The target is invasion associated locus B (IalB) protein, or possibly one domain of it. Its site centres on an exposed strand and a neighbouring loop, where a 78-residue minibinder lays its own first strand.

Target sequence: MRISKSFLGLVGALSLVGSLAAAQEVSNNRVAAKTDWSVFVEDNPKECWSVSVPTETVNTRDGRVVAANRGEILLMVFFRPSANANGQVAFTGGYPFRDGSQVSVEIGGTEYSLFTDGDWAWPATAADDAKLVAAMKRGADAVVTGISSRGTTTKDTFSLLGFTAATEDAEKRCAG

Starting binder: QRYVSDNDLLVIMKRFRRADGTIAEISVYYDPDEDVYILIIEIASDDEVIVLVFDYPADEIDPEEVFEIGEEIAAAFQ

Co-folded model of the target and the binder:
């Protein structure tokens, strides 16, 4: 994984969240690294999350590979006791999604759909969160496909190595 | 240590473990100011990171071809 040359000796992902309010910024509060996943904690209010960055990214338009201006690309699971958030999945592709589109997450040949709003996508219900988290615990990779407001298709692959360890660590840290 | 500017646009990235256990990352960026693709190959082991950087005129090569060159270099690097 490449984070930056200045992170020599680091293993795993360091990420910052763009539009999720409590996790939005510039916290270097990484409390654990679990293979390809990292665990973060914030206080006041208490929030804990697991997060990864892609191991592979390709952008296409009209069947051609294209360049795209993208912010951070993150797949995350949040625990936020004060808001009763107990394992909420979120994805950002670093761009505004096309209005009314859904993001596809494919794990082991099974497809899960995420609703979009602005730059972010998530499952529709807490039950959908739980199904996707269970699939991510069993899977090796998650392939996330979205479409931008400008018509670019993005395909981002995330390793799920370390996902279970990171997500359960985040859950434990926020369970009290 | 900065190999891309804030204006460079990501095209393709892939990270994988090489047969000798090192981690390789191949990235292709587009620099709209110079109209070039920037190929970055990073190979990391436990105690060092080696970075190779190449530029290609974008009117002479497709970005998929740049990425394939990166794969060949990463496979051959010792």
């Amino acid at each position: 994984m490449r984070i930056s040359k200045s992170f020599l000796g680091l293993v795993g992902a360091l990420s910052l969240v763009g539009s999720l309010a409590a996790a939005q910024e510039v916290s270097n509060n990484r409390v654990a690294a679990k293979t390809d996943w990292s665990v973060f904690v914030e206080d006041n209010p208490k929030e804990c999350w697991s997060v990864s960055v892609p191991t592979e990214t390709v952008n296409t338009r009209d069947g051609r590979v294209v360049a795209a201006n993208r912010g951070e690309i993150l797949l995350m699971v949040f625990f936020r006791p004060s808001a009763n958030a107990n394992g909420q999945v979120a994805f950002t592709g670093g761009y505004p999604f096309r209005d009314g589109s859904q993001v596809s997450v494919e794990i082991g040949g099974t497809e899960y759909s995420l609703f979009t709003d602005g730059d972010w996508a998530w499952p529709a219900t807490a039950a959908d969160d739980a199904k996707l988290v269970a699939a991510m615990k069993r899977g090796a990779d998650a392939v996330v496909t979205g479409i931008s407001s400008r018509g670019t298709t993005t395909k981002d692959t995330f390793s799920l190595l370390g996902f279970t360890a990171a997500t359960e660590d985040a859950e434990k840290r926020c369970a009290g | 240590q900065r190999y891309v500017s804030d204006n460079d646009l990501l095209v393709i990235m892939k990270r994988f473990r090489r047969a000798d256990g090192t981690i390789a990352e191949i990235s292709v960026y587009y620099d709209p100011d110079e109209d070039v693709y920037i190929l970055i190959i990073e190979i990391a082991s436990d105690d060092e990171v080696i970075v190779l950087v190449f530029d290609y005129p974008a009117d002479e090569i497709d970005p998929e071809e740049v990425f394939e060159i990166g794969e060949e270099i990463a496979a051959a690097f010792q």

The target strand runs from Thr55 to Asn59 and offers backbone hydrogen bonds, while the loop from Val65 to Asn69 presents mostly small, nonpolar side chains. Every structure and outcome here comes from computation, with no assay behind it. Each step is compared with the reference, the best design so far, which is initially the starting binder.

The first step makes two substitutions in the binder, Leu9 to Asp and Arg15 to Tyr. Leu9 rests against target Ala67, Ala68 and Asn69, while Arg15, further along the first strand, touches target Thr55 and pairs with its backbone. Of the two designs, the better predicted binder is the reference, by far. The variant cannot be placed reliably on the target. Aspartate is a poor strand former and tyrosine removes a flexible positive charge, so either could be responsible.

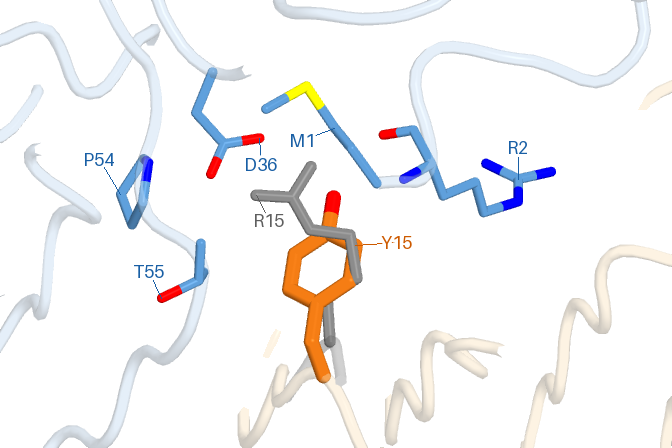
Binder Arg15 to Tyr, overlaid on the reference pose near target Asp36, Pro54 and Thr55, with the old side chain gray, the new one orange and target residues blue. These views use one predicted model apiece and draw its polar contacts as dashes; the discussion ignores those that don't recur across predictions.

Next come Val11 to Gln and Arg15 to His. Val11 lies against target Ala67, and Arg15 against target Thr55. Summed up briefly, the prediction is much worse. No dependable binding arrangement emerges. Glutamine replaces a compact, strand-favoring side chain, and histidine lacks arginine's reach and reliable charge, but their effects cannot be separated.

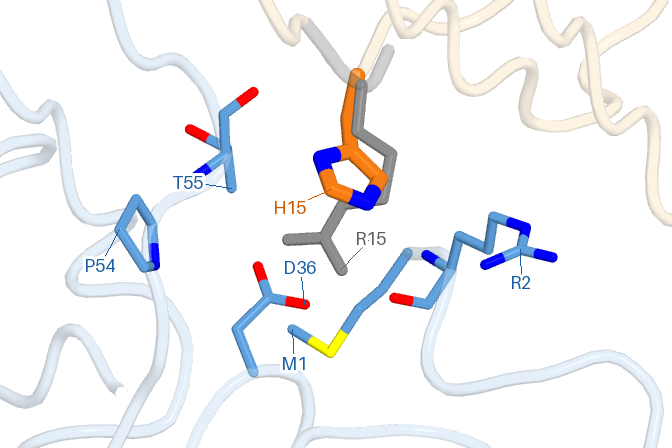
Binder Arg15 to His, overlaid on the reference pose near target Asp36, Pro54 and Thr55.

Leu9 to Glu and Leu10 to Phe alter adjacent binder residues. Leu9 meets the target loop, while Leu10 touches target Thr57 and makes hydrogen bonds through its backbone to Asn59 and Ala68. Checked in silico, this looks like a large downgrade. The complex is too uncertain to assign contacts. A rigid ring may fit poorly between the target's strand and loop, although phenylalanine is not tested alone.

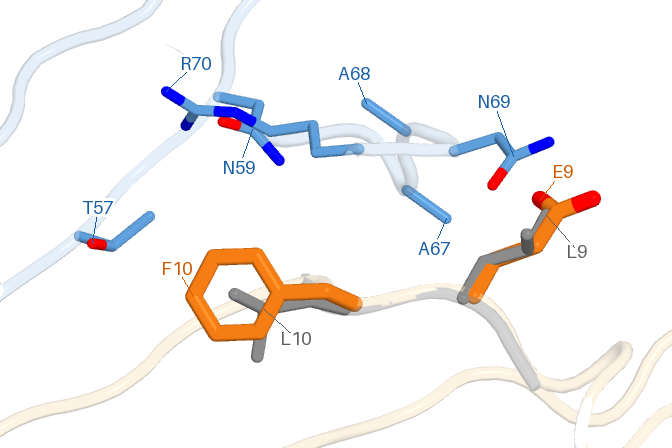
Binder Leu9 to Glu and Leu10 to Phe, overlaid on the reference pose near target Thr57, Asn59 and Ala67 to Arg70.

The following step combines Val11 to Gln with Glu64 to Tyr. Val11 contacts target Ala67, and Glu64 reaches from the binder's helix to target Val65. Predicted affinity goes down sharply, and the variant finds no convincing position. Both designs containing Gln11 fare badly, which casts suspicion on a long polar side chain there, though each has a second substitution.

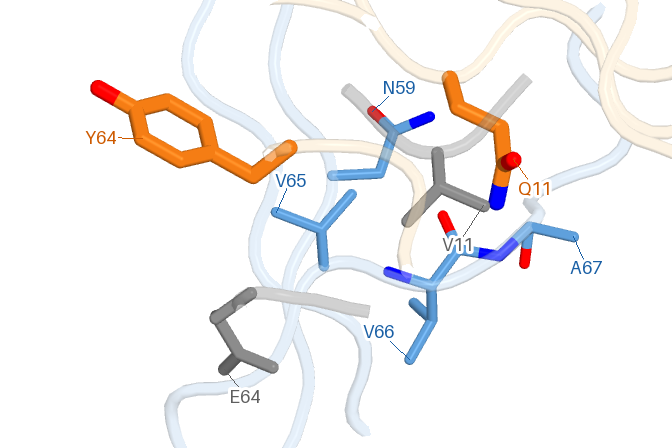
Binder Val11 to Gln and Glu64 to Tyr, with target Asn59, Val65, Val66 and Ala67.

Leu9 to Arg and Glu64 to Gln change the residues lying on target Ala67 to Asn69 and on Val65, respectively. Between variant and reference, the modelled advantage goes heavily to the reference. The binder shifts: Arg9 keeps only target Ala67, Gln64 just grazes Val65, and binder Met13 loses its packing against Thr57. Thinner contact with both loop and strand probably accounts for the loss.

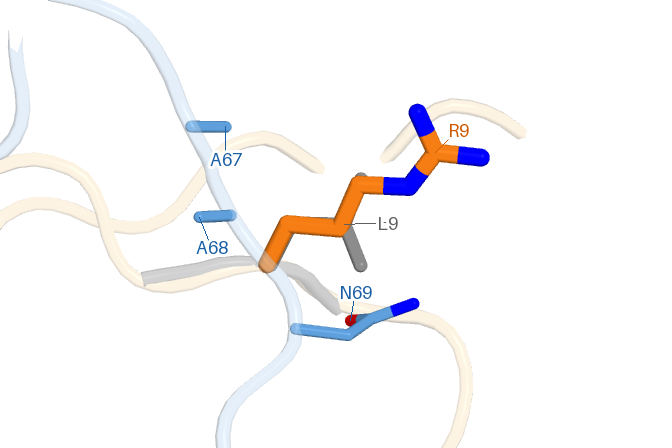
Binder Leu9 to Arg beside target Ala67, Ala68 and Asn69, with the old binder overlaid on the new pose.

Now Glu42 to Trp accompanies Glu64 to Leu. Glu42, on the binder's third strand, has no consistent target partner, whereas Glu64 touches target Val65. In a word, the prediction is neutral, and the reference stays. In a shifted pose, Trp42 meets target Leu16, Leu64 loses steady contact, and binder Ile12 moves from target Val65 to Val58. The new hydrophobic contacts may simply offset those given up.

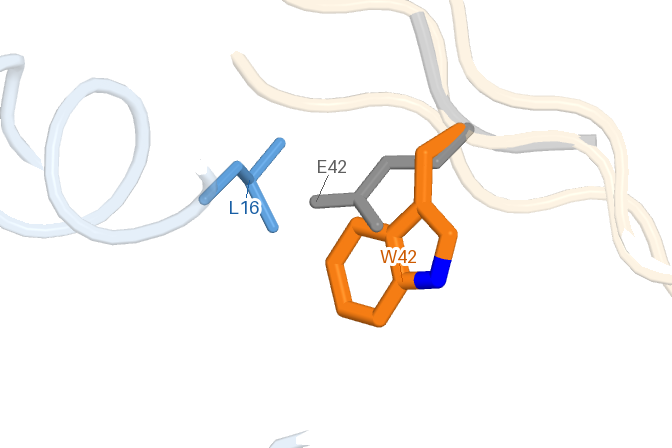
Binder Glu42 to Trp beside target Leu16, with the old binder overlaid on the new pose.

Lys14 to Thr is a single substitution in the first strand, where the lysine lies against target Glu56. On computational inspection, it looks like a severe downgrade, with no trustworthy placement of the binder. Threonine generally suits strands, so the likelier cause is losing a long, positive side chain beside an acidic one, even though the modelled contact is packing rather than a salt bridge.

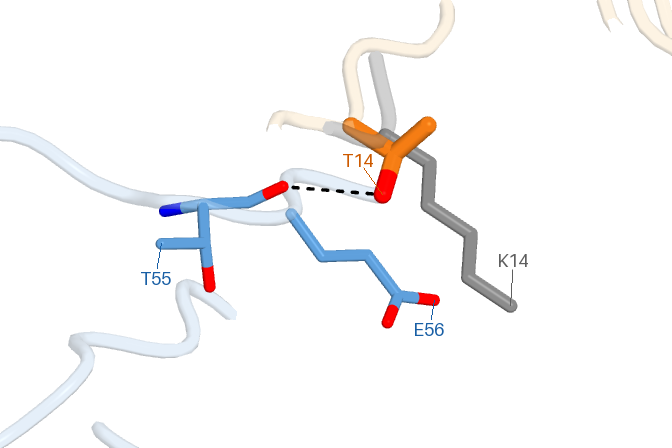
Binder Lys14 to Thr, with target Thr55 and Glu56.

Leu9 to Phe and Ile12 to Leu exchange one hydrophobic residue for another at each position. Leu9 covers target Ala67 to Asn69, and Ile12 touches target Val65. Predicted affinity falls a long way. The pose moves, yet Phe9 retains the same partners and Leu12 adds target Val58 to Val65. The contacts do not explain this result, a reminder that touching more residues need not mean fitting better.

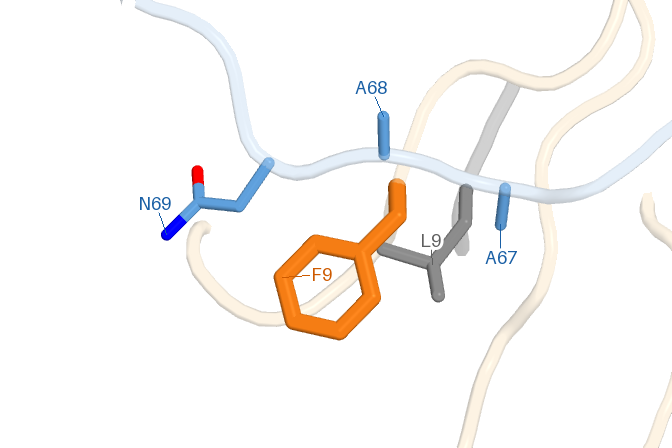
Binder Leu9 to Phe, with target Ala67, Ala68 and Asn69.

The next pair is Val11 to Phe and Glu42 to Arg. Val11 sits on target Ala67, and Glu42 makes no lasting contact. Of the two designs, the reference is expected to bind far better. The variant has no well-defined pose. Position 11 may have little room for a ring, though the charge reversal at 42 could also matter.

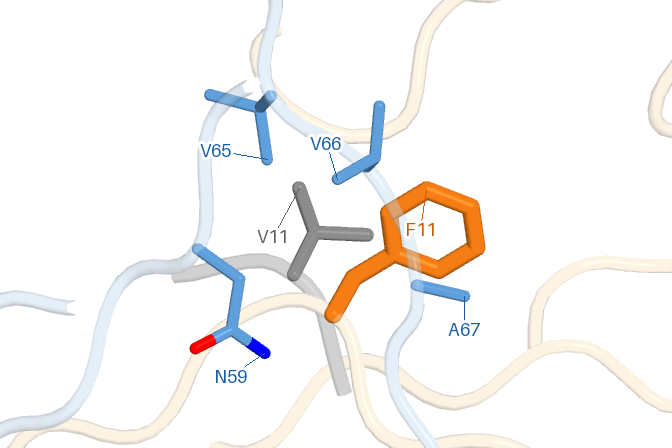
Binder Val11 to Phe, with target Asn59, Val65, Val66 and Ala67.

Leu9 to Glu is now paired with Glu25 to Gln. Leu9 contacts target Ala67 to Asn69, while Glu25, on the second strand, has no steady partner. The one-word summary of this prediction is better, and both substitutions enter the reference. Glu9 keeps the loop contacts, and Gln25 settles against target Leu16. Removing a charge may ease the approach to that leucine, though neither substitution is isolated. Since Glu9 is acceptable here, its earlier failure points more toward the accompanying Phe10.

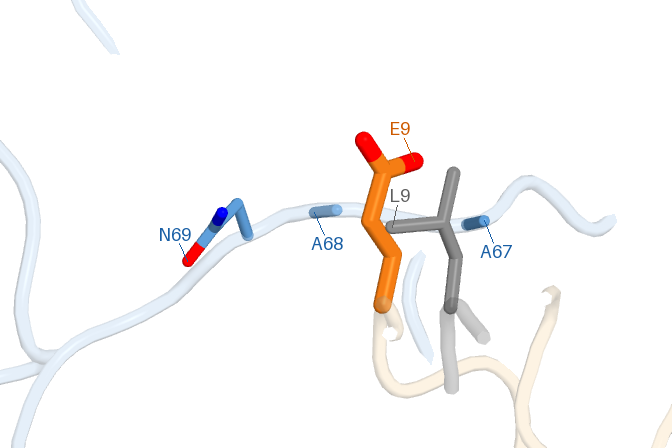
Binder Leu9 to Glu, with target Ala67, Ala68 and Asn69.

Leu10 to Ser shortens the residue that touches target Thr57 and bonds through its backbone to Asn59 and Ala68. Checked in silico, it looks like a wash, so the reference keeps leucine. Ser10 preserves both bonds, loses the Thr57 contact and adds a hydrogen bond to the backbone of target Ala68. The hydroxyl seems roughly to repay the lost packing.

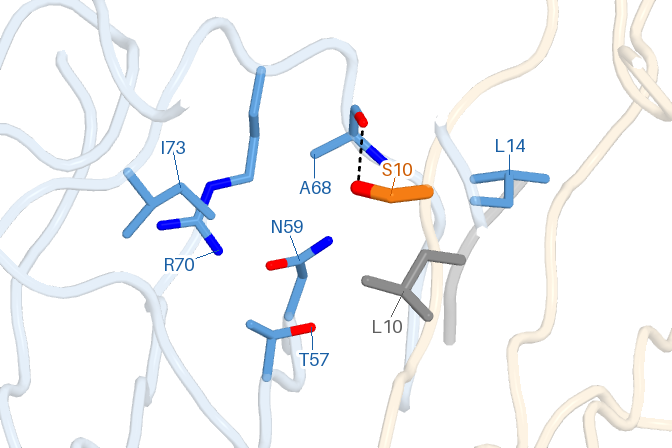
Binder Leu10 to Ser, with target residues including Thr57, Asn59 and Ala68.

Val11 to Ile comes together with Ile23 to Leu. In the current reference, Val11 touches target Ala67 and Ile23, on the second strand, touches target Leu16. Predicted affinity drops steeply. Ile11 spreads across target Val65, Val66 and Ala67 and gains a backbone bond with Asn59, while Leu23 loses its hold on Leu16. That loss may outweigh the gains, or the larger residue at 11 may crowd the loop.

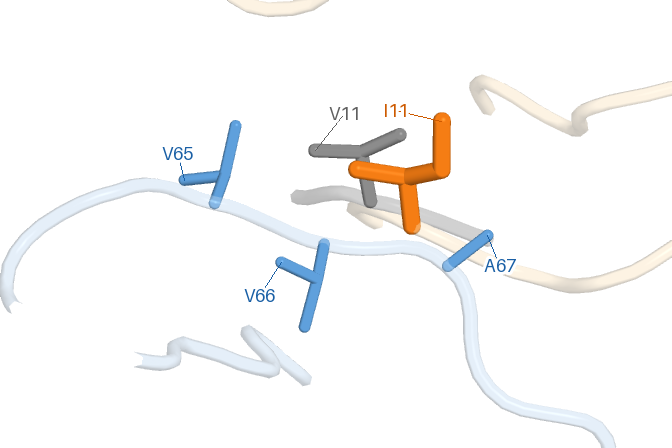
Binder Val11 to Ile, with target Val65, Val66 and Ala67.

Ile12 to Lys puts a charge at a first-strand position that contacts target Val65. Of the two, the better predicted binder is the variant, which becomes the reference. Lys12 lies against target Val58 instead. Its hydrocarbon stem can plausibly cover the valine while its charged tip stays in water. Reaching Val58 is unlikely to be the whole explanation, since Leu12 also does so in a much poorer design.

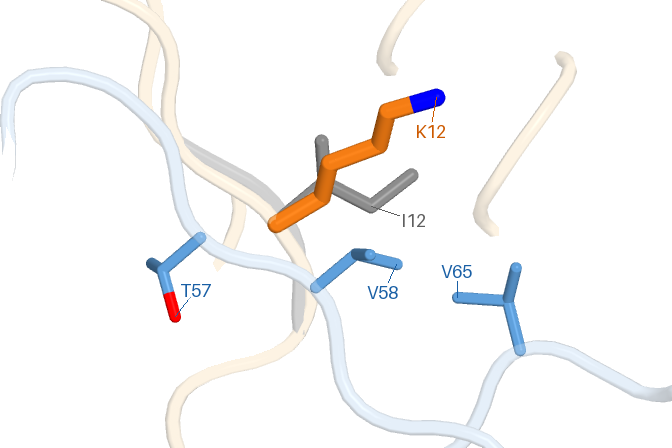
Binder Ile12 to Lys, with target Thr57, Val58 and Val65.

Ala19 to Pro changes a binder loop residue with no regular target contact. In a word, the computed effect is neutral, and alanine stays. Pro19 also finds no partner, and a salt bridge between binder Arg15 and target Asp36 disappears. The loop apparently tolerates a stiffer residue, and that bridge may contribute little.

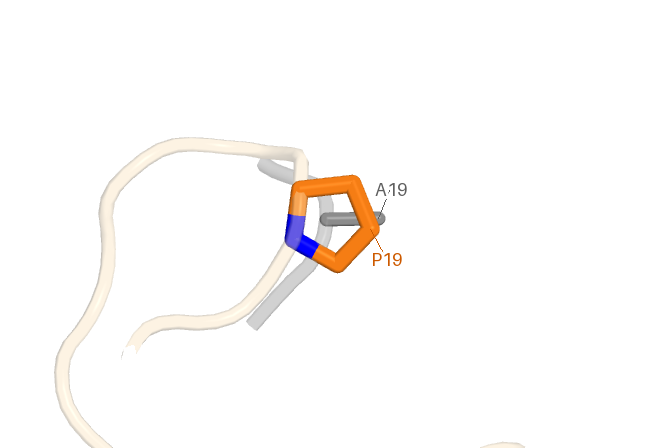
Binder Ala19 to Pro, with no target residue near enough to draw.

Glu9 to Pro and Val51 to Trp affect different strands. Glu9 lies on target Ala67 to Asn69, and Val51, on the fourth strand, only brushes target Val17. In silico, this looks like a major downgrade. Pro9 keeps the loop contacts, but Trp51 has no stable partner and the binder moves. Binder Arg15 and Gln25 both leave target Leu16, and Gln25 loses a hydrogen bond to the backbone of target Leu14. Proline may distort the strand, or tryptophan's bulk may displace the binder.

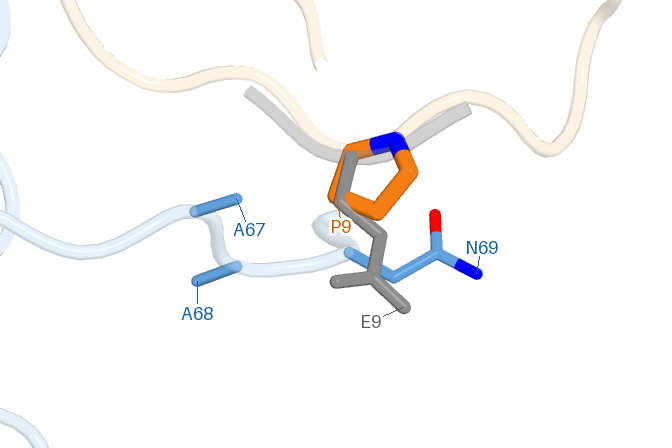
Binder Glu9 to Pro, with target Ala67, Ala68 and Asn69.

Leu10 to Ser is next combined with Phe16 to Tyr. Leu10 now touches target Leu14 and Thr57, alongside its backbone bonds, while first-strand Phe16 has no steady contact. Predicted affinity goes up, and both substitutions are kept. Ser10 again adds a bond to target Ala68, and in a shifted pose binder Val11 pairs with the backbone of target Asn59. Binder Gln25 loses its bond to target Leu14, and binder Glu42 leaves target Ser15. Tyr16 makes no steady contact. Serine alone is neutral in an earlier reference, so the gain may depend on an indirect effect of tyrosine or on the presence of Lys12.

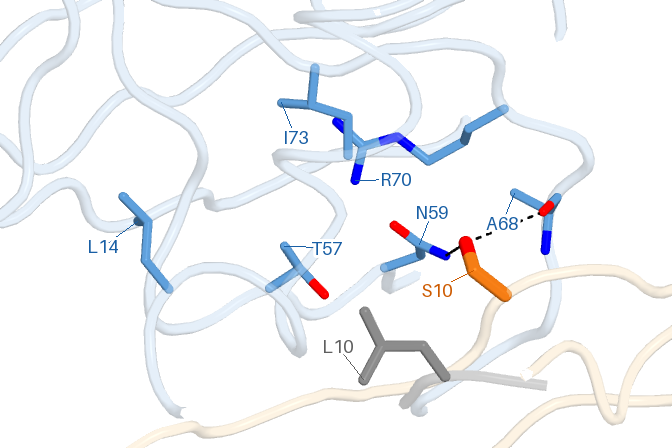
Binder Leu10 to Ser, with target residues including Leu14, Thr57, Asn59 and Ala68.

The best design overall carries Leu9 to Glu, Leu10 to Ser, Ile12 to Lys, Phe16 to Tyr and Glu25 to Gln. It is predicted to bind far better than the start, with a confidently modelled interface.

Final binder: QRYVSDNDESVKMKRYRRADGTIAQISVYYDPDEDVYILIIEIASDDEVIVLVFDYPADEIDPEEVFEIGEEIAAAFQ

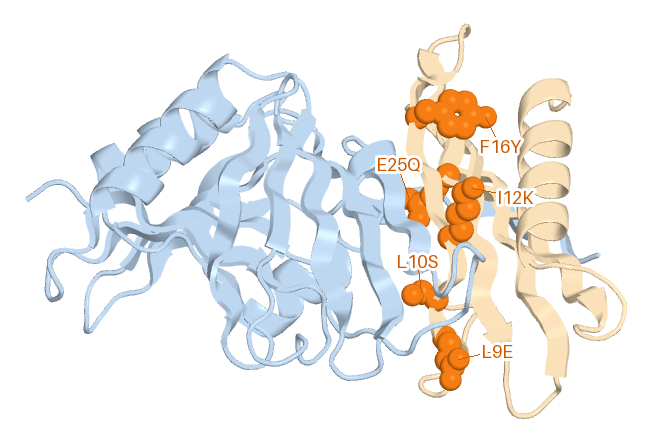
The whole final complex, with the target pale blue, the binder pale orange and side chains that differ from the start as orange spheres.

The predictions favor a binder that pairs backbones with this target in two places. Binder positions 9 to 15 bond to target Thr55, Thr57, Asn59 and Ala68, with Met13 covering target Pro54 to Glu56. On the fourth strand, binder Val49, Val51 and Val53 pair with target Ser6, Ser4 and Arg2. In addition, binder Gln25, Glu42 and Ala44 gather around target Leu16.

For side chains, the predictions favor glutamate at 9 together with neutral glutamine at 25, a small hydrogen-bonding serine at 10 together with tyrosine at 16, compact valine at 11, and lysine at 12 and 14. The lysines have the cleanest support, because single substitutions test them. Arg15 and Ile23 also look worth keeping. The predictions argue against threonine at 14 and, less certainly because these changes come in pairs, against larger residues at 11, aromatic rings at 9, 10 or 51, and aspartate, arginine or proline at 9.